Q: A phenylalanine sits on a helix of the target, competence protein ComN from Bacillaceae, facing a 91-residue minibinder.

The target sequence is: MEKHPAEIYKDHLRPFLYSKLEEFKILGYDDVEHESLWSYLIHKKWKQKKELPLHELAGHILSVKIGDFMNYATVEAFKSSNWLESDEGQEALDELLR

The starting binder is: DIDDEDLDILAELAKGMTDDEKIIVLAALMAPEDNKDDFKKVIKKWKKRKKDGKKNKPSAKERIKIRKKLQKRLKNNPEKADKILEAFFKQ

Predicted complex (target, then binder):
């Protein structure tokens, strides 16, 4: 898998990741992992892999909405299960995405 | 304004900052010109708070205010923002 251009900035963006995770705790979501948020940014929000300046990357992290992230995290949890390949899992996913 | 010497100092000091401190200091450095503390004054205030043992962990309300300020301030002066953020990156 090719490295995302933002990976070189992960350590310097950590304060923004930390601040966003603390904001999630305010909303009652206190078991969110640092790597889960980073994965969401890399694979969903910055999917295009274009090079962005640091202030844009930081701004994108600050703007993450908990609902969008939780939708991503839920789908990723389903992908790690054989259940998604079953008829029951596909029907549940269709109903969730409705 | 912030010059290259200030940025080198910031990069070194950032090694000893917590994530909350980096956010607070960044927000202060990005303050509008009307509400300006220069670089040396911001750093002096941060060092004094740290020496006095004061916690730099914002409350829930303060964290949201700081996030909103940063969203606006990073957009208002992107060139300065990138310079400061790159200083955090170099080290």
């Amino acid at each position: 898998m090719e490295k995302h251009p933002a990976e070189i900035y992960k350590d310097h963006l950590r304060p923004f990741l930390y601040s966003k995770l603390e904001e999630f705790k305010i909303l009652g979501y206190d078991d969110v992992e640092h790597e889960s948020l980073w994965s969401y940014l890399i694979h969903k929000k910055w999917k295009q892999k274009k090079e962005l300046p640091l202030h844009e990357l930081a701004g994108h992290i600050l703007s993450v909405k908990i609902g969008d992230f939780m939708n991503y995290a839920t789908v990723e949890a389903f992908k790690s299960s054989n259940w998604l390949e079953s008829d029951e899992g596909q029907e549940a996913l269709d109903e969730l995405l409705r | 304004d912030i010059d290259d010497e200030d940025l080198d100092i910031l990069a070194e000091l950032a090694k000893g900052m917590t994530d909350d401190e980096k956010i607070i200091v960044l927000a202060a450095l990005m303050a509008p010109e009307d509400n300006k503390d220069d670089f040396k004054k911001v750093i002096k205030k941060w060092k004094k708070r740290k020496k006095d043992g004061k916690k730099n962990k914002p409350s829930a309300k303060e964290r949201i205010k700081i996030r909103k300020k940063l969203q606006k301030r990073l957009k208002n002066n992107p060139e300065k923002a990138d310079k400061i953020l790159e200083a955090f990156f170099k080290q």

How do they meet?

A: That residue is target Phe16. Binder helix 2 lies against it, Pro15 and Tyr18; helix 4 reaches target Glu23, Ile26 and Leu62; and helix 5 covers target Leu54 and His55. All structures and outcomes here are computed predictions, untested by experiment. Each swap alters the working design, the best binder so far, and only improvements are kept.

Q: Does swapping aspartate 19 to glutamine and arginine 63 to serine reduce binding?

A: No, predicted binding holds. In helix 2, Gln19 keeps target Pro15 and Tyr18 but loses Arg14, while Ser63 in helix 4 gives up target Glu22. New contacts, from binder Ile23 to target Ser19 and binder Leu70 to target Phe16, may compensate.

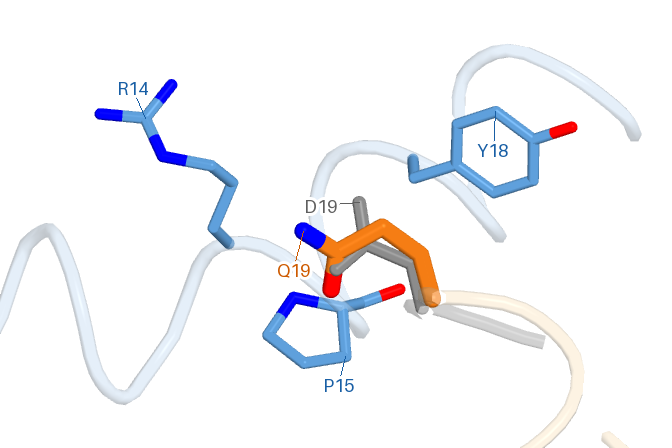
Aspartate 19 to glutamine, with the old side chain gray, the new one orange, and target Arg14, Pro15 and Tyr18 blue. The close-ups each come from a single predicted structure, whose polar contacts are dashed; the discussion ignores those that don't recur across predictions.

Q: Do leucine 70 to lysine and alanine 87 to glutamate raise, lower or preserve binding?

A: They lower predicted binding sharply, leaving no reliable pose. Leu70 in helix 4 only grazes target Phe16 and Leu62, and Ala87 in helix 5 has no stable contact. A charge beside that hydrophobic patch may be costly, though either swap could contribute.

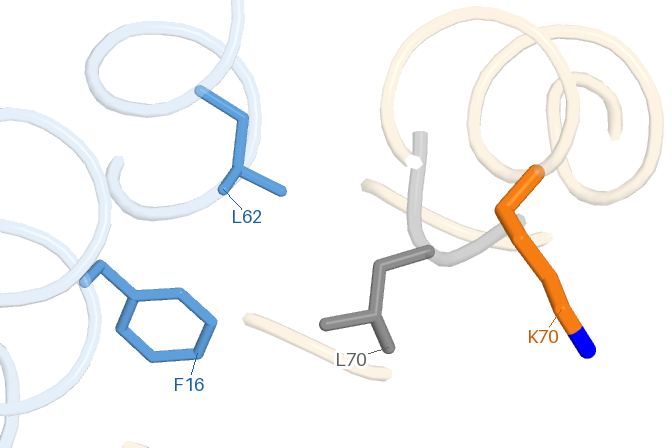
Leucine 70 to lysine, overlaid on the earlier pose beside target Phe16 and Leu62.

Q: How does leucine 74 to tyrosine with leucine 85 to lysine compare with the working design?

A: Its predicted affinity falls far short, and its placement is uncertain. Leu85 in helix 5 rests against target Phe16, Leu54 and His55, while Leu74 in helix 4 skims the surface around target Ala58. Burying a charge, crowding in a ring, or both could explain the loss.

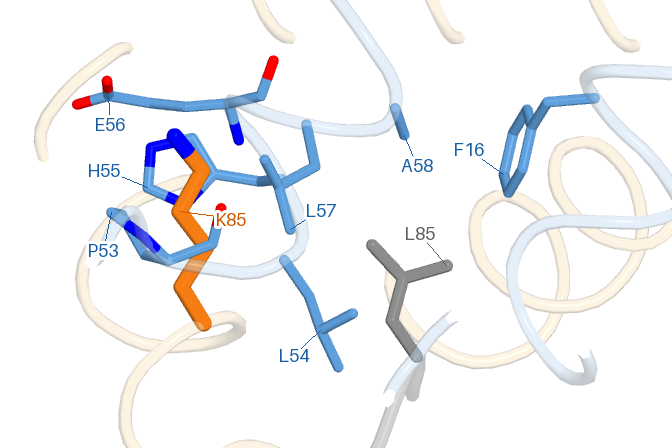
Leucine 85 to lysine, overlaid on the earlier pose near target Phe16, Leu54 and His55.

Q: Does glutamine 71 to glutamate reduce binding?

A: Yes, predicted binding drops greatly, with no dependable pose. Gln71 in helix 4 lies against target Leu62. Glutamate has almost the same shape, so the likely problem is negative charge against a nonpolar side chain.

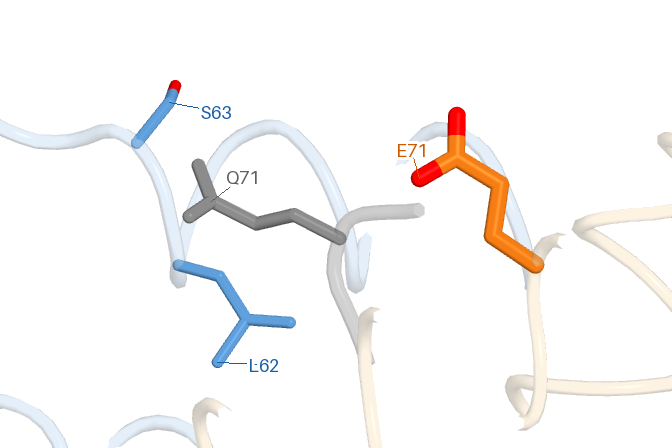
Glutamine 71 to glutamate, overlaid on the earlier pose beside target Leu62 and Ser63.

Q: What do aspartate 82 to threonine and phenylalanine 89 to tyrosine do to binding?

A: They are predicted to lower it severely, and no clear pose emerges. Asp82 in helix 5 hydrogen-bonds to both the backbone and side chain of target His55; Phe89, in the terminal loop, touches target His12. Threonine may be unable to reproduce those bonds, but its effect cannot be separated from tyrosine's.

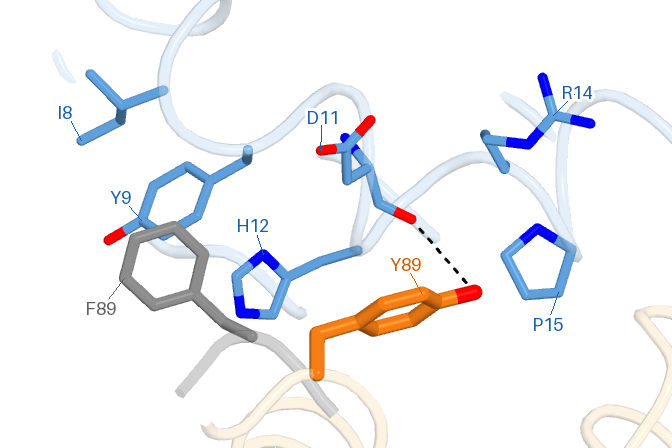
Phenylalanine 89 to tyrosine near target Tyr9, His12 and Pro15.

Q: How does aspartate 20 to alanine with phenylalanine 89 to glycine compare?

A: It outperforms the working design in predicted affinity and replaces it. Ala20 in helix 2 touches target Tyr18 as aspartate does, while Gly89 keeps only a trace of the contact with target His12. Binder Ile23 gains target Ser19, and binder Leu85 loses target His55. A methyl group may suit the tyrosine ring better than a charge, but neither swap can take sole credit.

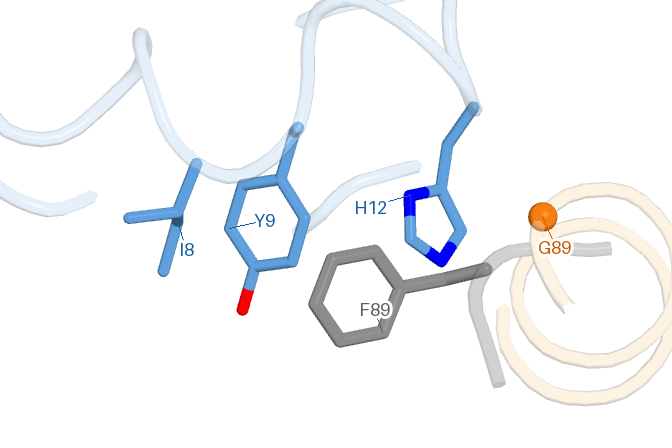
Phenylalanine 89 to glycine near target Ile8, Tyr9 and His12.

Q: Does arginine 67 to glutamine reduce binding?

A: No, it increases predicted binding and joins the working design. Arg67 in helix 4 hydrogen-bonds to the backbone and side chain of target Ser19 and forms a salt bridge with target Glu23. Gln67 loses the bridge, keeps the hydrogen bonding and meets target Leu62, which binder Leu70 releases. A neutral amide may better suit this border between polar and hydrophobic surfaces.

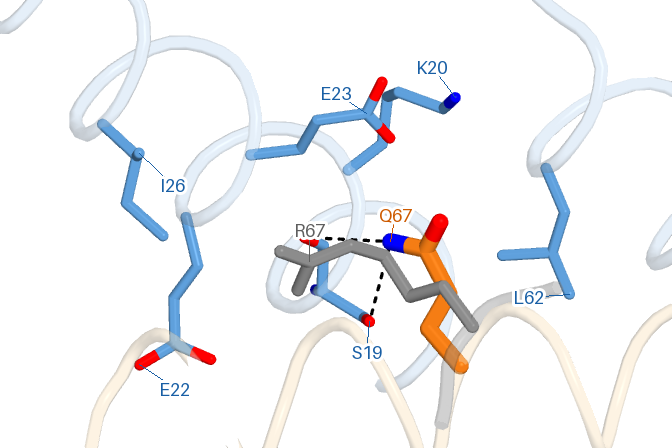
Arginine 67 to glutamine among target Ser19, Lys20, Glu23 and Leu62.

Q: Do isoleucine 64 to histidine and glutamine 67 to asparagine raise, lower or preserve binding?

A: They lower predicted binding. Ile64 in helix 4 nestles against target Glu22, Glu23 and Ile26, whereas His64 only hydrogen-bonds to Glu23. Asn67 keeps glutamine's partners and also bonds to Glu23, while binder Arg63 shifts and loses its salt bridge to Glu22. The added hydrogen bonds apparently do not repay those losses.

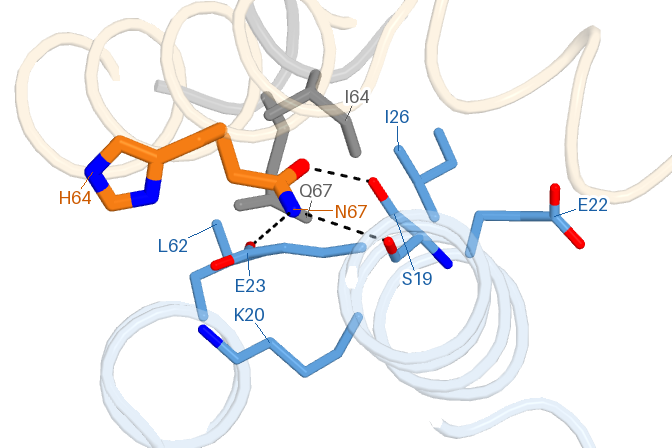
Isoleucine 64 to histidine and glutamine 67 to asparagine near target Ser19, Glu23 and Ile26.

Q: How does alanine 60 to leucine with glycine 89 to serine compare?

A: It closely matches the working design in predicted affinity. Leu60 in helix 4 adds target Glu22 and Lys25 to alanine's contact with Ile26, and Ser89 touches target His12. Extra contact at these edges seems to count for little.

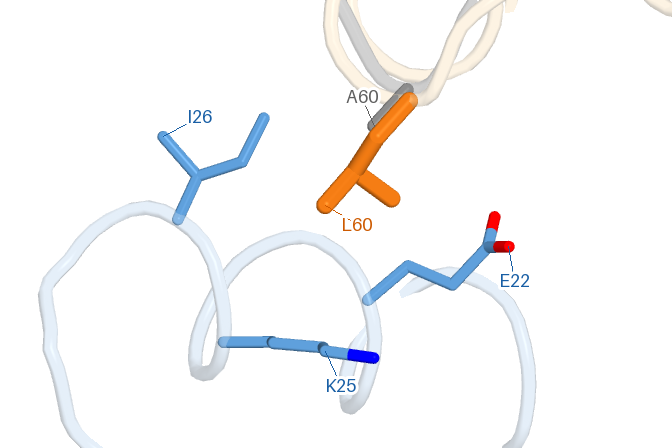
Alanine 60 to leucine beside target Glu22, Lys25 and Ile26.

Q: Do alanine 27 to serine and isoleucine 64 to valine reduce binding?

A: No, binding is expected to hold. Position 27 in helix 2 has no lasting target contact either way. Val64 loses target Glu22 but retains Glu23 and Ile26, suggesting that a smaller branched hydrophobe suffices.

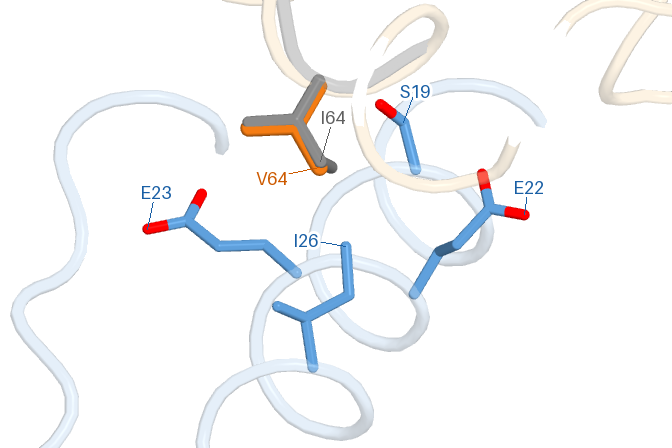
Isoleucine 64 to valine beside target Glu22, Glu23 and Ile26.

Q: What does glutamine 67 to phenylalanine do to binding?

A: It lowers predicted binding. The ring touches target Ser19 but cannot make the amide's hydrogen bonds, and it loses target Leu62. Binder Ile23 also lets go of Ser19. That serine probably needs a polar partner.

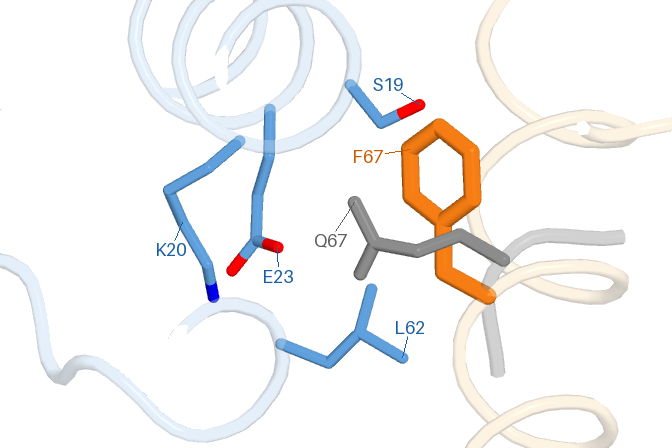
Glutamine 67 to phenylalanine near target Ser19, Glu23 and Leu62.

Q: How does proline 32 to isoleucine with glutamate 86 to methionine compare?

A: It falls short in predicted affinity. Loop position 32 stays off the target, and Met86 in helix 5 touches target Leu54 as glutamate does. Binder Leu74 trades target Ala58 for Phe16, but the contacts do not clearly explain the decline.

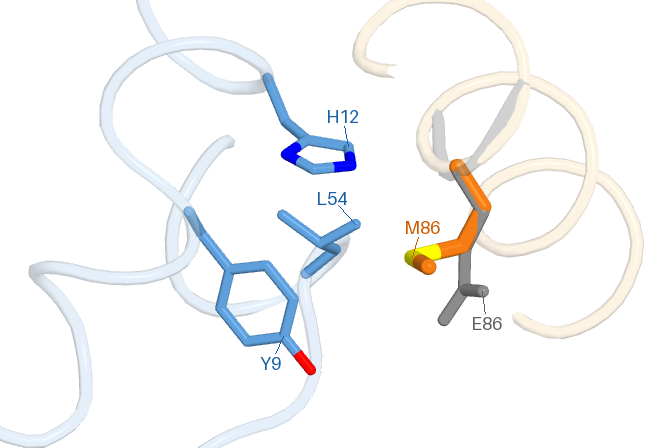
Glutamate 86 to methionine near target Tyr9, His12 and Leu54.

Q: Does leucine 70 to arginine reduce binding?

A: Yes, predicted binding falls steeply, without a trustworthy pose. Leucine merely brushes target Phe16, yet this lone swap echoes the design containing Lys70. A long, charged side chain may disrupt the hydrophobic patch or the binder's own packing.

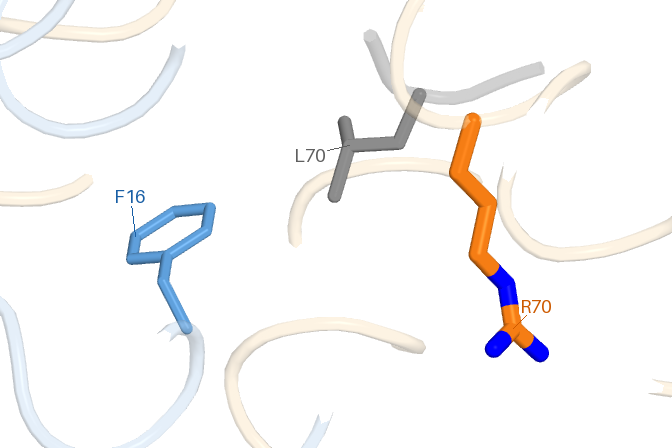
Leucine 70 to arginine, overlaid on the earlier pose beside target Phe16.

Q: Do leucine 26 to tryptophan and leucine 85 to glutamine raise, lower or preserve binding?

A: They lower predicted binding greatly, leaving the pose unresolved. Leu26 in helix 2 and Leu85 both press against target Phe16, and Leu85 also meets target Leu54. Tryptophan may be too bulky, glutamine too polar, or both.

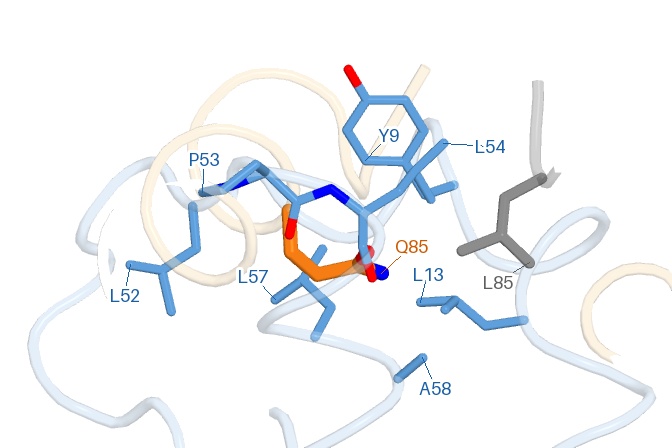
Leucine 85 to glutamine, overlaid on the earlier pose near target Leu13, Leu54 and Ala58.

Q: How does asparagine 35 to aspartate compare with the working design?

A: Its modelled affinity is about equal. Neither side chain engages the target from this loop, and binder Arg63 loses its packing against target Glu22 at no evident cost.

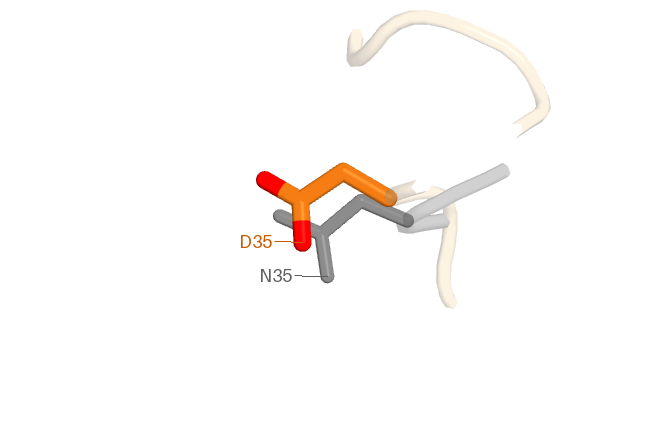
Asparagine 35 to aspartate, with no target residue near enough to draw.

Q: Does isoleucine 23 to proline reduce binding?

A: Yes, the predicted loss is large. Pro23 keeps target Pro15 and Phe16 and loses Ser19, a small change for such a drop. Proline lacks the backbone hydrogen that helices rely on, so it may distort helix 2.

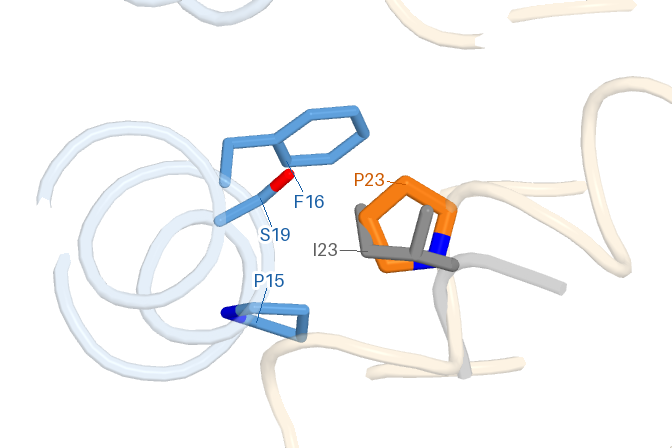
Isoleucine 23 to proline against target Pro15, Phe16 and Ser19.

Q: What does glutamate 21 to aspartate do to binding?

A: It preserves predicted binding. This helix 2 position keeps its charge and has no stable target contact either way. Binder Arg63 again stops packing against target Glu22, apparently harmlessly.

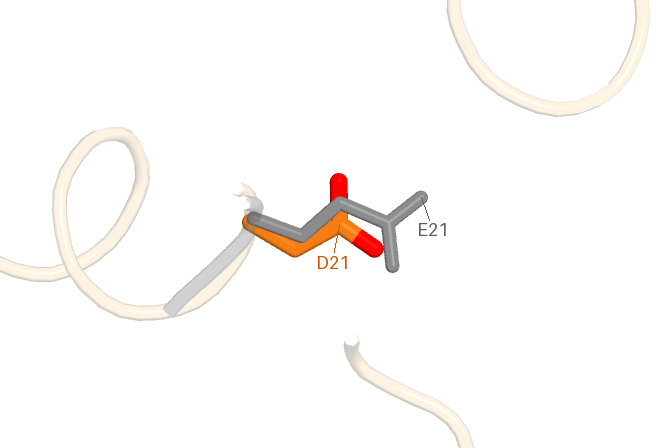
Glutamate 21 to aspartate, with no target residue within drawing range.

Q: How does glutamine 71 to threonine with leucine 74 to alanine compare?

A: It falls far short in predicted affinity and cannot be placed reliably. Gln71 covers target Leu62, and Leu74 covers target Ala58. Shortening both probably leaves a gap beneath helix 4, though each swap's share is unknown.

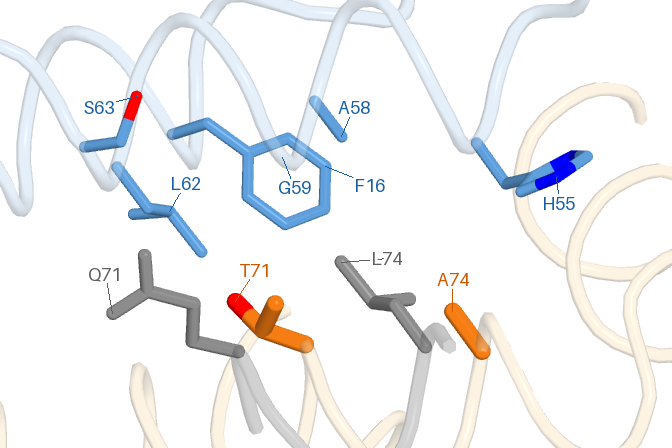
Glutamine 71 to threonine and leucine 74 to alanine near target Phe16, Ala58 and Leu62.

Q: Does lysine 61 to arginine reduce binding?

A: No, computed binding holds. Both side chains are positive, and neither makes lasting contact with the target from this spot on helix 4.

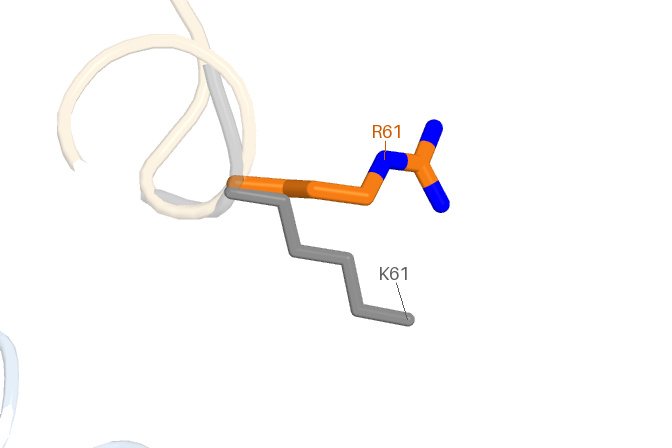
Lysine 61 to arginine, with no target residue close enough to show.

Q: Which design is best overall?

A: The one carrying aspartate 20 to alanine, arginine 67 to glutamine and phenylalanine 89 to glycine. It is predicted to bind better than the starting design, with a confidently modelled interface.

Its sequence is: DIDDEDLDILAELAKGMTDAEKIIVLAALMAPEDNKDDFKKVIKKWKKRKKDGKKNKPSAKERIKIQKKLQKRLKNNPEKADKILEAFGKQ

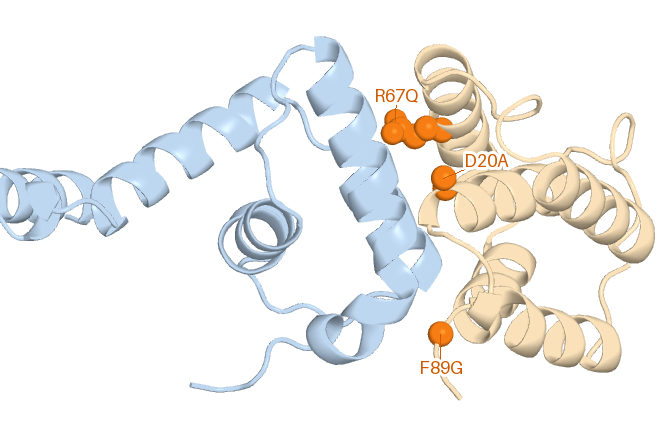
The whole final complex, with the target pale blue, the binder pale orange and the changed side chains as orange spheres.

Q: What does this target want from a binder?

A: The predictions favor aliphatic side chains around target Phe16, supplied by binder Ile23, Leu26 and Leu85, with Leu70 close by. They also favor binder Leu74 over target Ala58, neutral Gln71 against target Leu62, and isoleucine or valine at binder position 64 against target Ile26.

The favored polar anchors are binder Gln67, bonding to target Ser19, and binder Asp82, bonding to target His55, though the evidence for Asp82 comes from a paired swap. Small residues at binder positions 20 and 89 help as a pair, while extra contact at the rim and conservative swaps away from the interface change little.

The predictions argue against positive charge at binder position 70, negative charge at 71, phenylalanine at 67 and proline at 23. Less directly, paired swaps warn against polar residues at 64 or 85, large rings at 26 or 74, and shortening 71 and 74 together.